Side-chain chemistry of a minibinder against a putative serine hydroxymethyltransferase

The site on this bacterial protein, a putative serine hydroxymethyltransferase, posed a problem of mixed chemistry. Aromatic and aliphatic side chains lay among several acids and a lysine, so a binder had to cover nonpolar surface while leaving charged groups with either water or a partner.

Target sequence: MTEVVLFHHSQGLTPGIAAFADELRAAGHTVHTPDLFEGRTFGSVEEGMGYVKEVGFGEITERAVRAAGLLPQDAVYVGFSLGVVPAQKLAQTRAGARGALLFHACIPVSEFGAVWPAHVPVQVHAMEADPFFTEDIDAARALVSECADAEMFLYPGDQHLFADNSLPSYDPDAAKLLTRRAIEFLGAR

Starting minibinder, 66 residues: MNREEYKKEMRELARDGEATREIVAIFAFRYMRANFLHPVSDEDDEFLDALFDALENGDTEPLKDF

This is the structural model for those sequences.
């Protein structure tokens, strides 16, 4: 059993994020899903980005850090797209981090420290042609080249948020494989 | 990519007729995230505003001038 802190994407804590969290719970893990949008969900990435612009990306990240600060330190941090930012920040800077799962995004390690912490395994998952991930792939490649416990999984396709089963971007075959890999990753922690 | 590179690329895409809603959304997300990760000026807020205006009303003409 592993403690998991799961950060949602720009459309909020959607039914698909809740469903993914429930799959991890069914595998025997404790999953916390902080609601960074205070109960709001949005019908598109664009509308959700408008909310983030209004509130401030910094405030959204601080909500995530504050929520995690109330939770056990020996956790795996999981992020969907937008949620990758606080997941990486916590995995790189909070004592006791046991791993990270970064879905649909990856930012350079240097944004939160000089190096990725030793003993913190990490996986990056994205569709190869996802246009939101195109800039991020270099950061993911750098992470894998610098950290023995880092892996990247590229899936065929061009969808952003393919693992959220409440969105039109959902790809059931890719999502099933991502979910299996996530559960195996968590079981090894 | 730094802020000036985002402006240059968005300007070129807009001038070439390639600033689709999808591309503008990608640039808006990347630029907003970059602004958080690196301090920004008031001038950069105008570009961010123009990106979100284009998403809302479809008007990409201002993007040609940043």
């Amino acid at each position: 059993m592993t403690e998991v802190v799961l950060f949602h994407h720009s459309q909020g804590l959607t039914p698909g994020i809740a469903a993914f969290a429930d799959e991890l719970r069914a595998a025997g893990h404790t999953v916390h899903t902080p609601d960074l949008f205070e109960g709001r969900t949005f019908g598109s990435v664009e509308e959700g980005m408008g909310y983030v612009k209004e509130v401030g990306f910094g405030e959204i990240t601080e909500r995530a850090v504050r929520a995690a600060g109330l939770l056990p330190q020996d956790a795996v941090y999981v992020g969907f797209s937008l949620g990758v930012v606080p997941a990486q920040k916590l995995a790189q800077t909070r004592a006791g981090a046991r791993g990270a799962l970064l879905f649909h995004a990856c930012i350079p390690v240097s944004e939160f420290g000089a190096v990725w912490p030793a003993h913190v395994p990490v996986q990056v998952h994205a569709m190869e042609a996802d246009p939101f991930f195109t800039e991020d792939i270099d950061a993911a490649r750098a992470l894998v080249s610098e950290c023995a416990d880092a892996e990247m999984f590229l899936y065929p396709g061009d969808q952003h948020l393919f693992a959220d089963n409440s969105l039109p971007s959902y790809d059931p075959d890719a999502a099933k494989l991502l979910t299996r890999r996530a559960i195996e990753f968590l079981g090894a922690r | 990519m730094n802020r000036e590179e985002y402006k240059k690329e968005m300007r070129e895409l807009a001038r070439d007729g390639e600033a689709t809603r999808e591309i503008v959304a990608i640039f808006a997300f990347r630029y907003m995230r970059a602004n958080f990760l690196h301090p920004v000026s008031d001038e950069d807020d105008e570009f961010l505003d123009a990106l979100f205006d284009a998403l809302e009303n479809g008007d990409t003409e201002p993007l040609k001038d940043f």

All structures and outcomes described here were computed, not measured.

In the starting model, the binder's second helix ran across the site, its third lay against target Glu46, Met49, Gly50 and Lys53, and its first reached target Glu135. Each variant was made from and compared with the parent, meaning the best design at that point. Residues belong to the binder unless marked as the target's.

Variant 1. Predicted affinity fell sharply with p.Met32Tyr and p.Arg33Tyr, both in the second helix. Tyr32 kept most of the methionine's partners but exchanged target Lys53 for target Leu82. Tyr33 hydrogen-bonded to the backbone of target Ser81, giving up the arginine's salt bridge to target Asp136 and its packing against target Phe57 and Ile107. Phe36 also left target Gly58 and Thr61. The lost charge pair or the bulk of the rings could have been responsible.

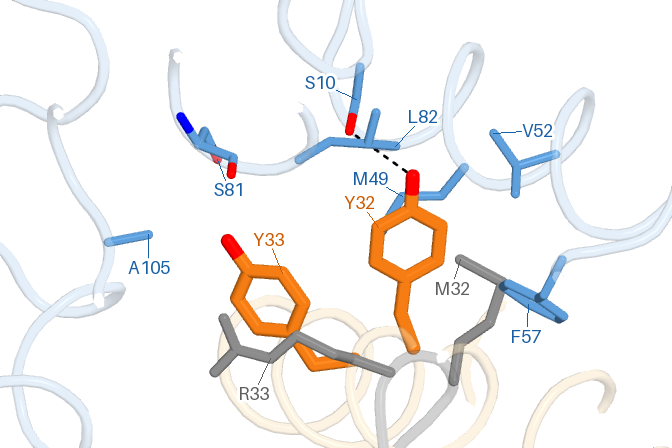
Substitutions p.Met32Tyr and p.Arg33Tyr near target Met49, Phe57, Ser81 and Leu82, with old side chains gray, new ones orange and target residues blue. Only one of the repeated predictions is pictured each time, with dashes for its possible hydrogen bonds; a bond that most other predictions lack is treated as absent in the text.

Variant 2. According to the prediction, p.Phe52His made the binder much worse at holding the target. From the third helix, Phe52 had covered target Met49, Gly50 and Lys53, whereas histidine only grazed target Glu46. Contacts along the second helix shifted too. The smaller, more polar ring was probably a poor match for a patch formed by methionine, glycine and the hydrocarbon stem of lysine.

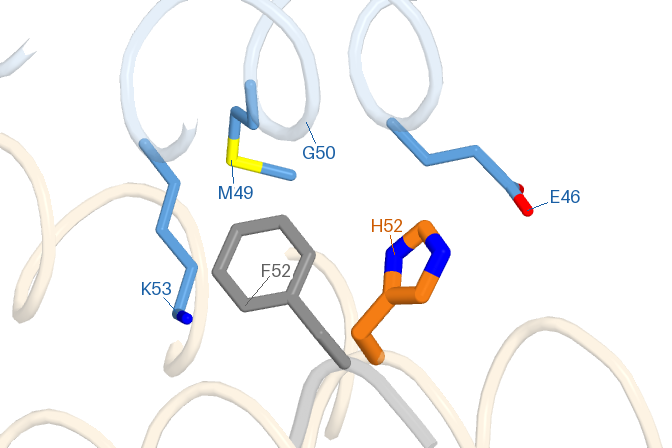
The p.Phe52His substitution beside target Glu46, Met49, Gly50 and Lys53.

Variant 3. Introducing p.Met1Ile at the amino terminus and p.Tyr6Phe in the first helix left modelled binding about steady, and the parent was retained. Either residue at position 1 merely brushed target Glu135. Tyr6 had packed against that glutamate and hydrogen-bonded to it, while phenylalanine, lacking the hydroxyl, found no lasting contact. The tyrosine's bond therefore seemed to contribute little.

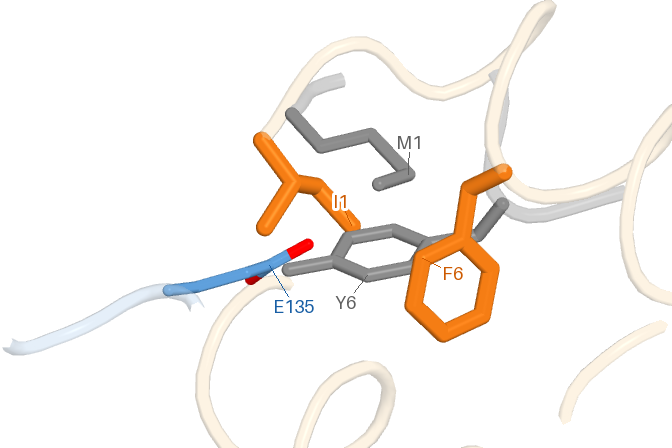
Substitutions p.Tyr6Phe and p.Met1Ile with target Glu135.

Variant 4. Against the target, the p.Phe52Ile form was predicted to perform worse than the parent. Isoleucine still touched target Lys53 but no longer reached target Met49 or Gly50, and Phe29 also lost target Met49. A new salt bridge from Asp45 to target Lys53 accompanied these losses. Hydrophobicity alone was apparently insufficient at position 52, where a branched chain lacked the ring's reach and flat face.

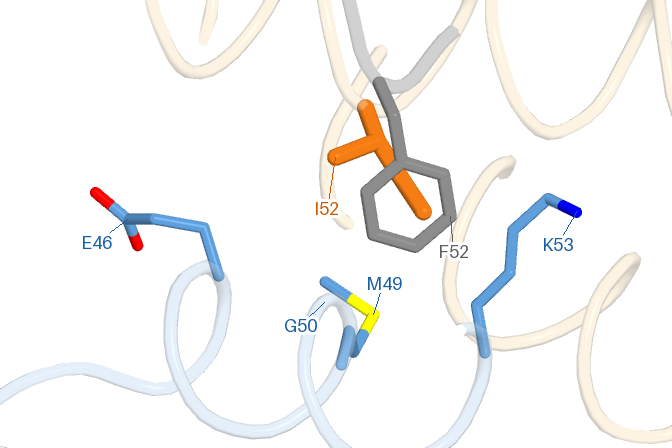
The p.Phe52Ile substitution among target Glu46, Met49, Gly50 and Lys53.

Variant 5. In the model, p.Arg30Gln rendered the binder neither appreciably more nor less sticky, and it was not adopted. Arg30, in the second helix, had formed a salt bridge with target Glu135 and a hydrogen bond to the backbone of target Pro131. Glutamine bonded to the backbone of target Phe132 instead, suggesting that a neutral hydrogen-bond donor could serve about as well here.

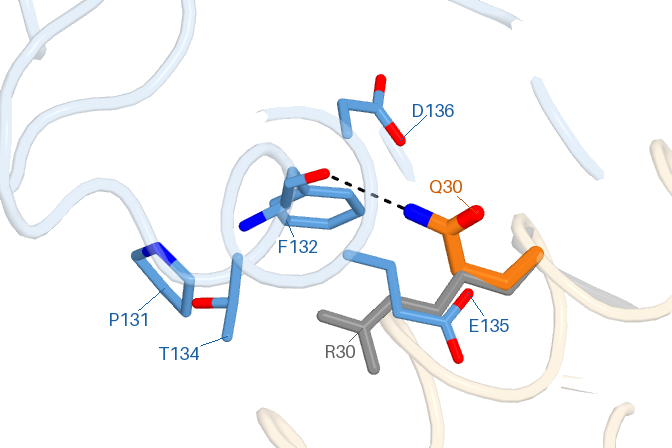
The p.Arg30Gln substitution near target Pro131, Phe132 and Glu135.

Variant 6. With p.Tyr6Asn and p.Leu37Asp, binding was expected to decrease greatly relative to the parent. Asn6 lost the hold on target Glu135. Leu37, at the end of the second helix, had rested on target Ile107 and Glu111, but aspartate only skimmed target Gly58, and Phe36 changed partners. Since losing the Tyr6 contacts had been tolerated in variant 3, placing an acid near target Glu111 was the likelier cause, though it was not tested alone.

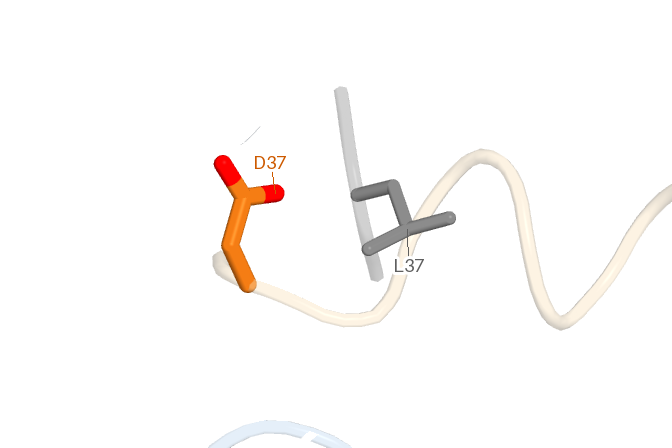
The p.Leu37Asp substitution, with the old binder laid onto the new pose.

Variant 7. Predicted affinity dropped steeply for the combination of p.Arg30Thr and p.Leu37His. In the parent, these positions had engaged target Pro131 and Glu135, and target Ile107 and Glu111, respectively. The variant could not be placed reliably on the target, so there were no trustworthy new contacts to explain the result or to separate the substitutions.

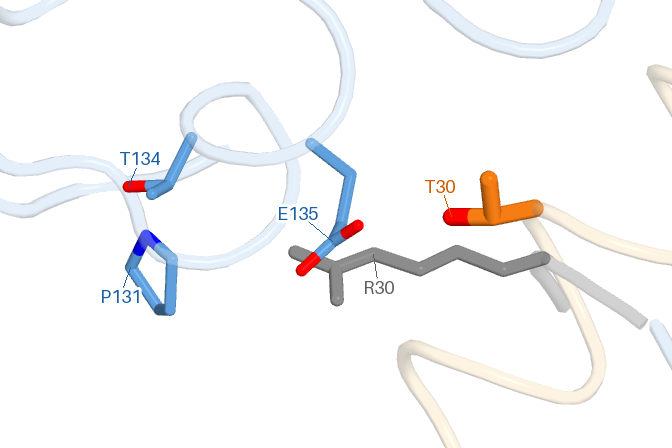
The p.Arg30Thr substitution with target Pro131, Thr134 and Glu135.

Variant 8. The prediction indicated that p.Phe52Tyr weakened the binder's hold. Tyrosine preserved the packing against target Met49, Gly50 and Lys53 and added hydrogen bonds to the backbone of target Glu46 and Gly50, so the contacts alone did not explain the decline. Possibly stripping water from the hydroxyl cost more than those bonds returned.

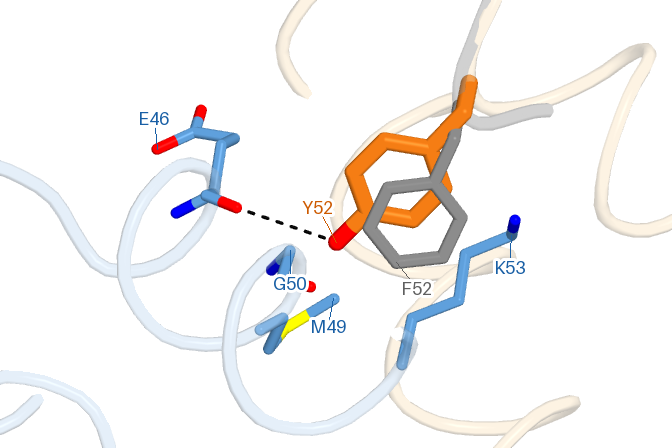
The p.Phe52Tyr substitution against target Glu46, Met49, Gly50 and Lys53.

Variant 9. Introducing p.Leu48Trp and p.Phe52Asp into the third helix gave looser computed binding. Trp48 lay against target Lys53, as leucine had. Asp52 kept none of the phenylalanine's packing and formed no stable pair with that lysine, despite its opposite charge. Loss of the ring was a plausible cause, given the earlier substitutions at 52, although the tryptophan's share remained unknown.

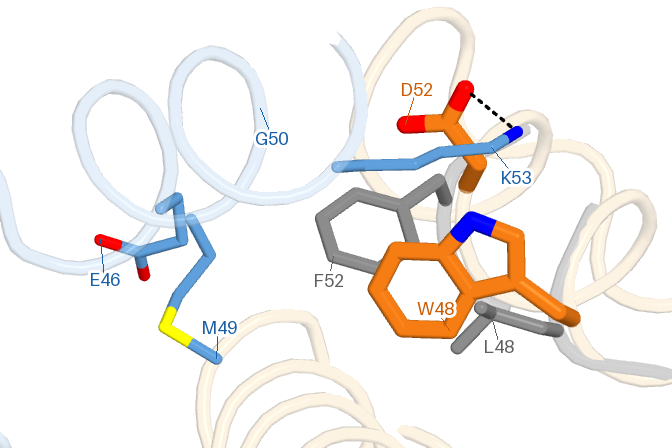
Substitutions p.Phe52Asp and p.Leu48Trp near target Met49, Gly50 and Lys53.

Variant 10. The form carrying p.Ile26Val and p.Phe29Trp, both in the second helix, was predicted to outperform the parent. Valine maintained the isoleucine's contacts with target Pro131 and Phe132. Tryptophan kept the phenylalanine's partners, target Met49, Leu82 and Phe132, and also reached target Phe57, while Arg33 lost target Val85. The larger indole may have filled this nonpolar region more completely, but neither substitution was isolated. Both were carried forward in the new parent.

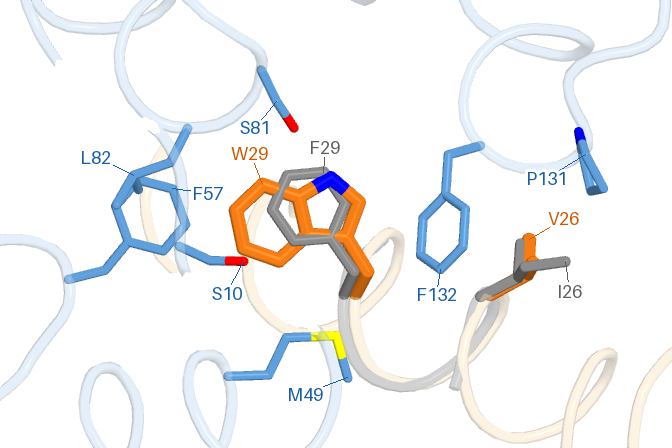
Substitutions p.Phe29Trp and p.Ile26Val among target Met49, Phe57, Leu82, Pro131 and Phe132.

Variant 11. Together, p.Ala28Ile and p.Phe52Tyr rendered the modelled binder less sticky toward the target. Position 28, in the second helix, remained marginal, with isoleucine brushing target Glu46 and Met49. Tyr52 bonded to the backbone of target Glu46 and Gly50, but its packing moved from the phenylalanine's patch to target Glu46. Trp29 and Arg33 both lost target Phe57, which suggested a disturbance extending into the middle of the interface.

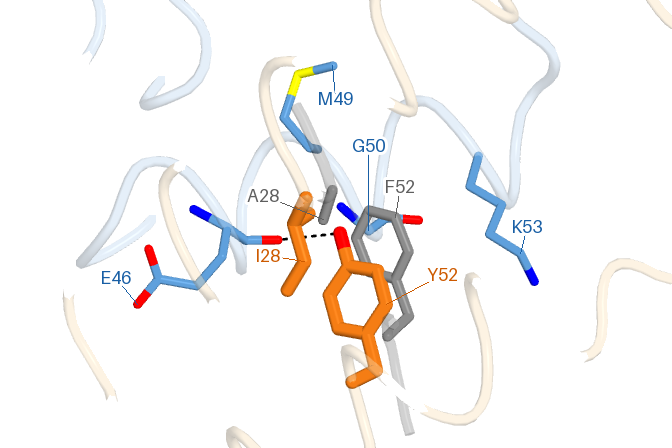
Substitutions p.Phe52Tyr and p.Ala28Ile beside target Glu46, Met49, Gly50 and Lys53.

Variant 12. With p.Phe52Tyr alone on the Trp29 parent, binding was expected to decrease substantially. The ring still covered target Met49, Gly50 and Lys53 and gained hydrogen bonds to the backbone of the first two, while His38 lost its packing against target Glu111. These modest changes hardly accounted for so large a fall. Tyrosine had now been disfavored in both parents, consistent with a patch that preferred a wholly nonpolar ring.

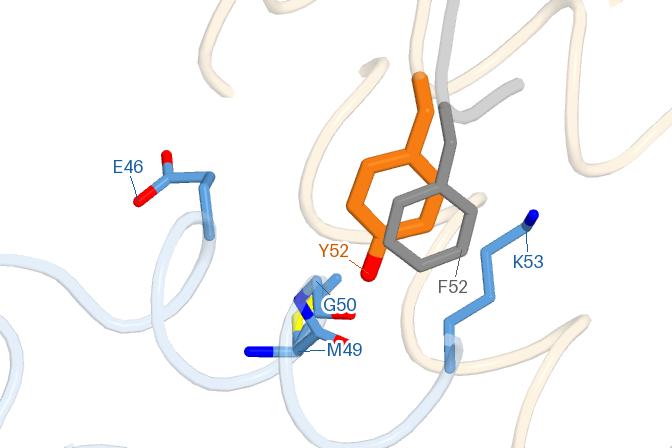
The p.Phe52Tyr substitution with target Glu46, Met49, Gly50 and Lys53.

Variant 13. Predicted affinity for the p.Leu37Phe variant went up. Phenylalanine retained the leucine's contacts with target Ile107 and Glu111 and extended to target Phe112. The added aromatic packing probably outweighed the loss of a Met1 backbone hydrogen bond to target Glu135 and of His38 packing against target Glu111. This variant became the parent, carrying Val26, Trp29 and Phe37.

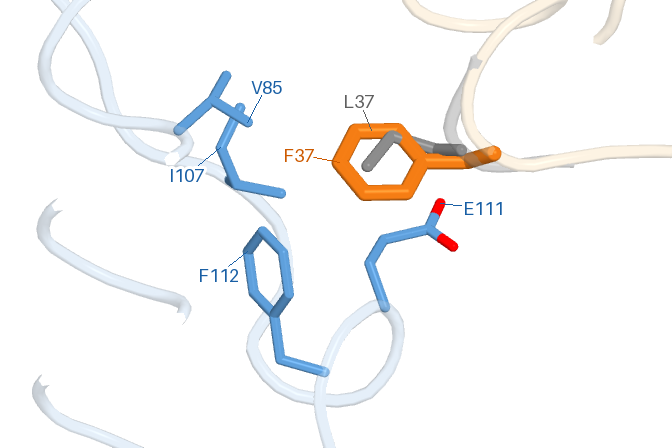
The p.Leu37Phe substitution among target Val85, Ile107, Glu111 and Phe112.

Variant 14. According to the prediction, p.Val26Leu with p.Leu55Lys made the binder far worse at holding the target. Neither position changed partners: Leu26 met target Pro131 and Phe132, and Lys55, in the third helix, lay against target Glu46 without forming a salt bridge. Elsewhere, Trp29 lost target Phe57 and Leu82, and Arg33 lost target Phe57, while Phe36 and Phe37 gained target Leu82 and Val85, respectively. Either substitution might have reseated the second helix unfavorably.

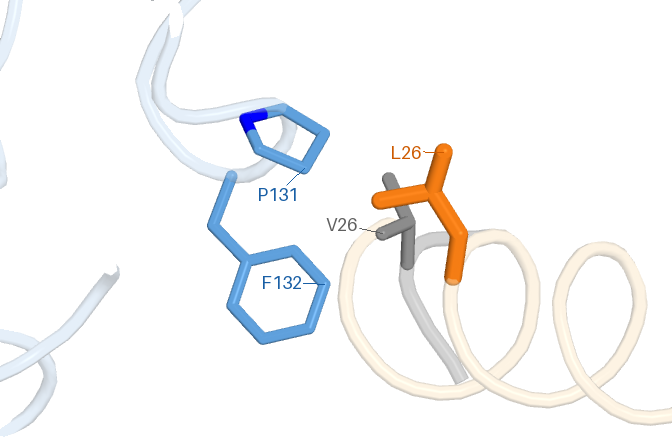
The p.Val26Leu substitution beside target Pro131 and Phe132.

Variant 15. Introducing p.Arg21Lys and p.Val26Leu loosened predicted binding. Lys21, early in the second helix, settled against target Glu46, which arginine had scarcely reached in this parent. Leu26 kept target Pro131 and Phe132, and Phe37 gained target Val85, so the contacts offered no clear explanation. Leucine at 26 was common to this decline and the previous one, making its shape a suspect, but it was never tried alone.

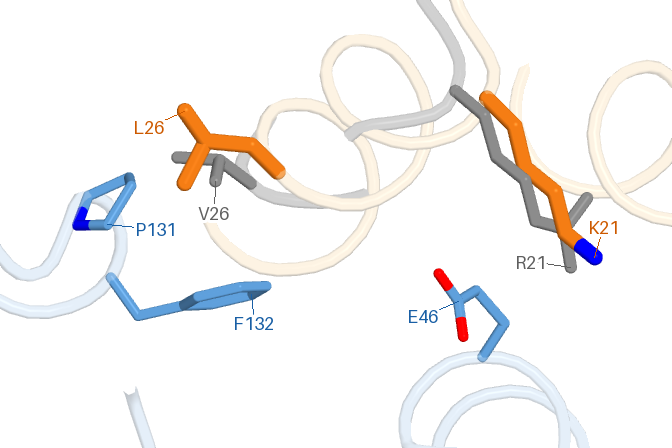
Substitutions p.Val26Leu and p.Arg21Lys with target Glu46, Pro131 and Phe132.

Variant 16. The p.Leu55Ala form was computed to perform far worse than the parent. Alanine still touched target Glu46, and the only contact lost was the hydrogen bond from His38, in a binder loop, to target Glu111. Leucine's bulk may have buried more surface or braced the binder's own helices, though the contacts did not establish either explanation.

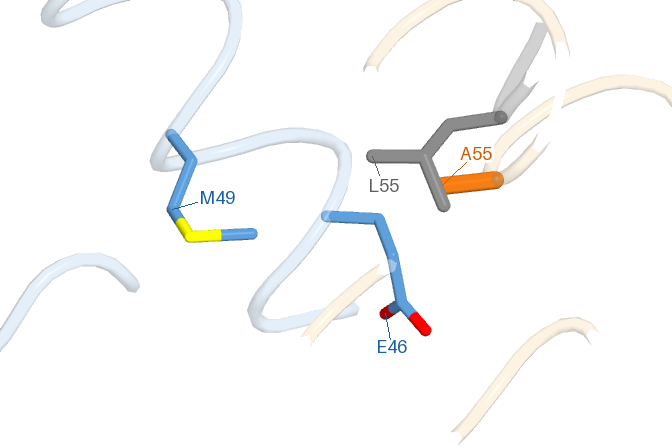
The p.Leu55Ala substitution near target Glu46 and Met49.

Variant 17. In the model, p.Arg30Lys and p.Phe37Arg rendered the binder much less sticky. Lys30 traded hydrogen bonds with target Pro131 and Thr134 for one to the backbone of target Phe132, and formed salt bridges with target Glu135 and Asp136. Arg37 bonded to the backbone of target Glu111 but surrendered the packing against target Ile107, Glu111 and Phe112. Because position 30 had earlier accepted glutamine, the lost ring seemed the likelier cause, although the pairing left this unresolved.

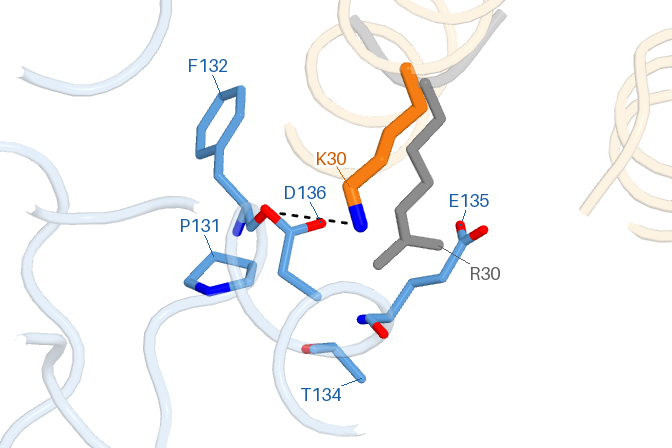
The p.Arg30Lys substitution among target Pro131, Phe132, Thr134, Glu135 and Asp136.

The best design overall was variant 13, which combined p.Ile26Val, p.Phe29Trp and p.Leu37Phe. Its predicted binding was far better than that of the starting design, and its interface was modelled with confidence.

Final sequence: MNREEYKKEMRELARDGEATREIVAVFAWRYMRANFFHPVSDEDDEFLDALFDALENGDTEPLKDF

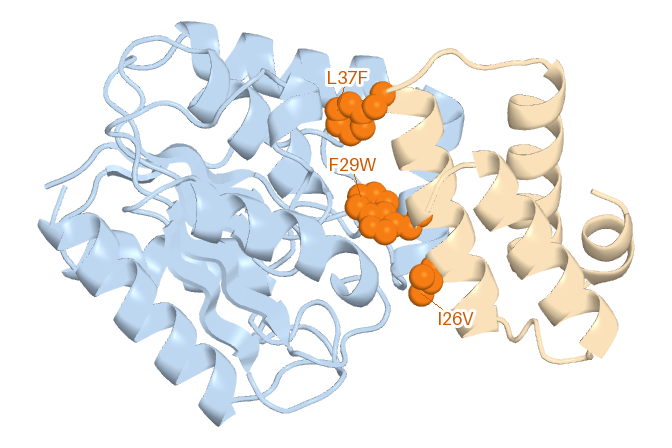
The whole final complex, with the target pale blue, the binder pale orange and side chains that differ from the start as orange spheres.

The predictions favored broad nonpolar side chains on the second helix: phenylalanine at 37 against target Ile107 and Phe112, and tryptophan at 29, introduced together with valine at 26, across target Met49, Phe57, Leu82 and Phe132. Met32 and Phe36 completed the packing around target Phe57. On the third helix, they favored phenylalanine at 52 over every replacement tried, and leucine over alanine at 55. The best model also retained salt bridges from Arg33 to target Asp136 and from Asp49 to target Lys53, though neither was tested separately. Positions 6 and 30, facing target Glu135, were more forgiving and accepted phenylalanine and glutamine, respectively.

The predictions disfavored polar or smaller residues at 52, even a single added hydroxyl, and truncation at 55. On the weaker evidence of paired substitutions, they also argued against polar or charged residues at 37, leucine at 26, and tyrosines at 32 and 33. Overall, they favored extending well-fitted nonpolar packing over adding hydrogen bonds or charges at its expense.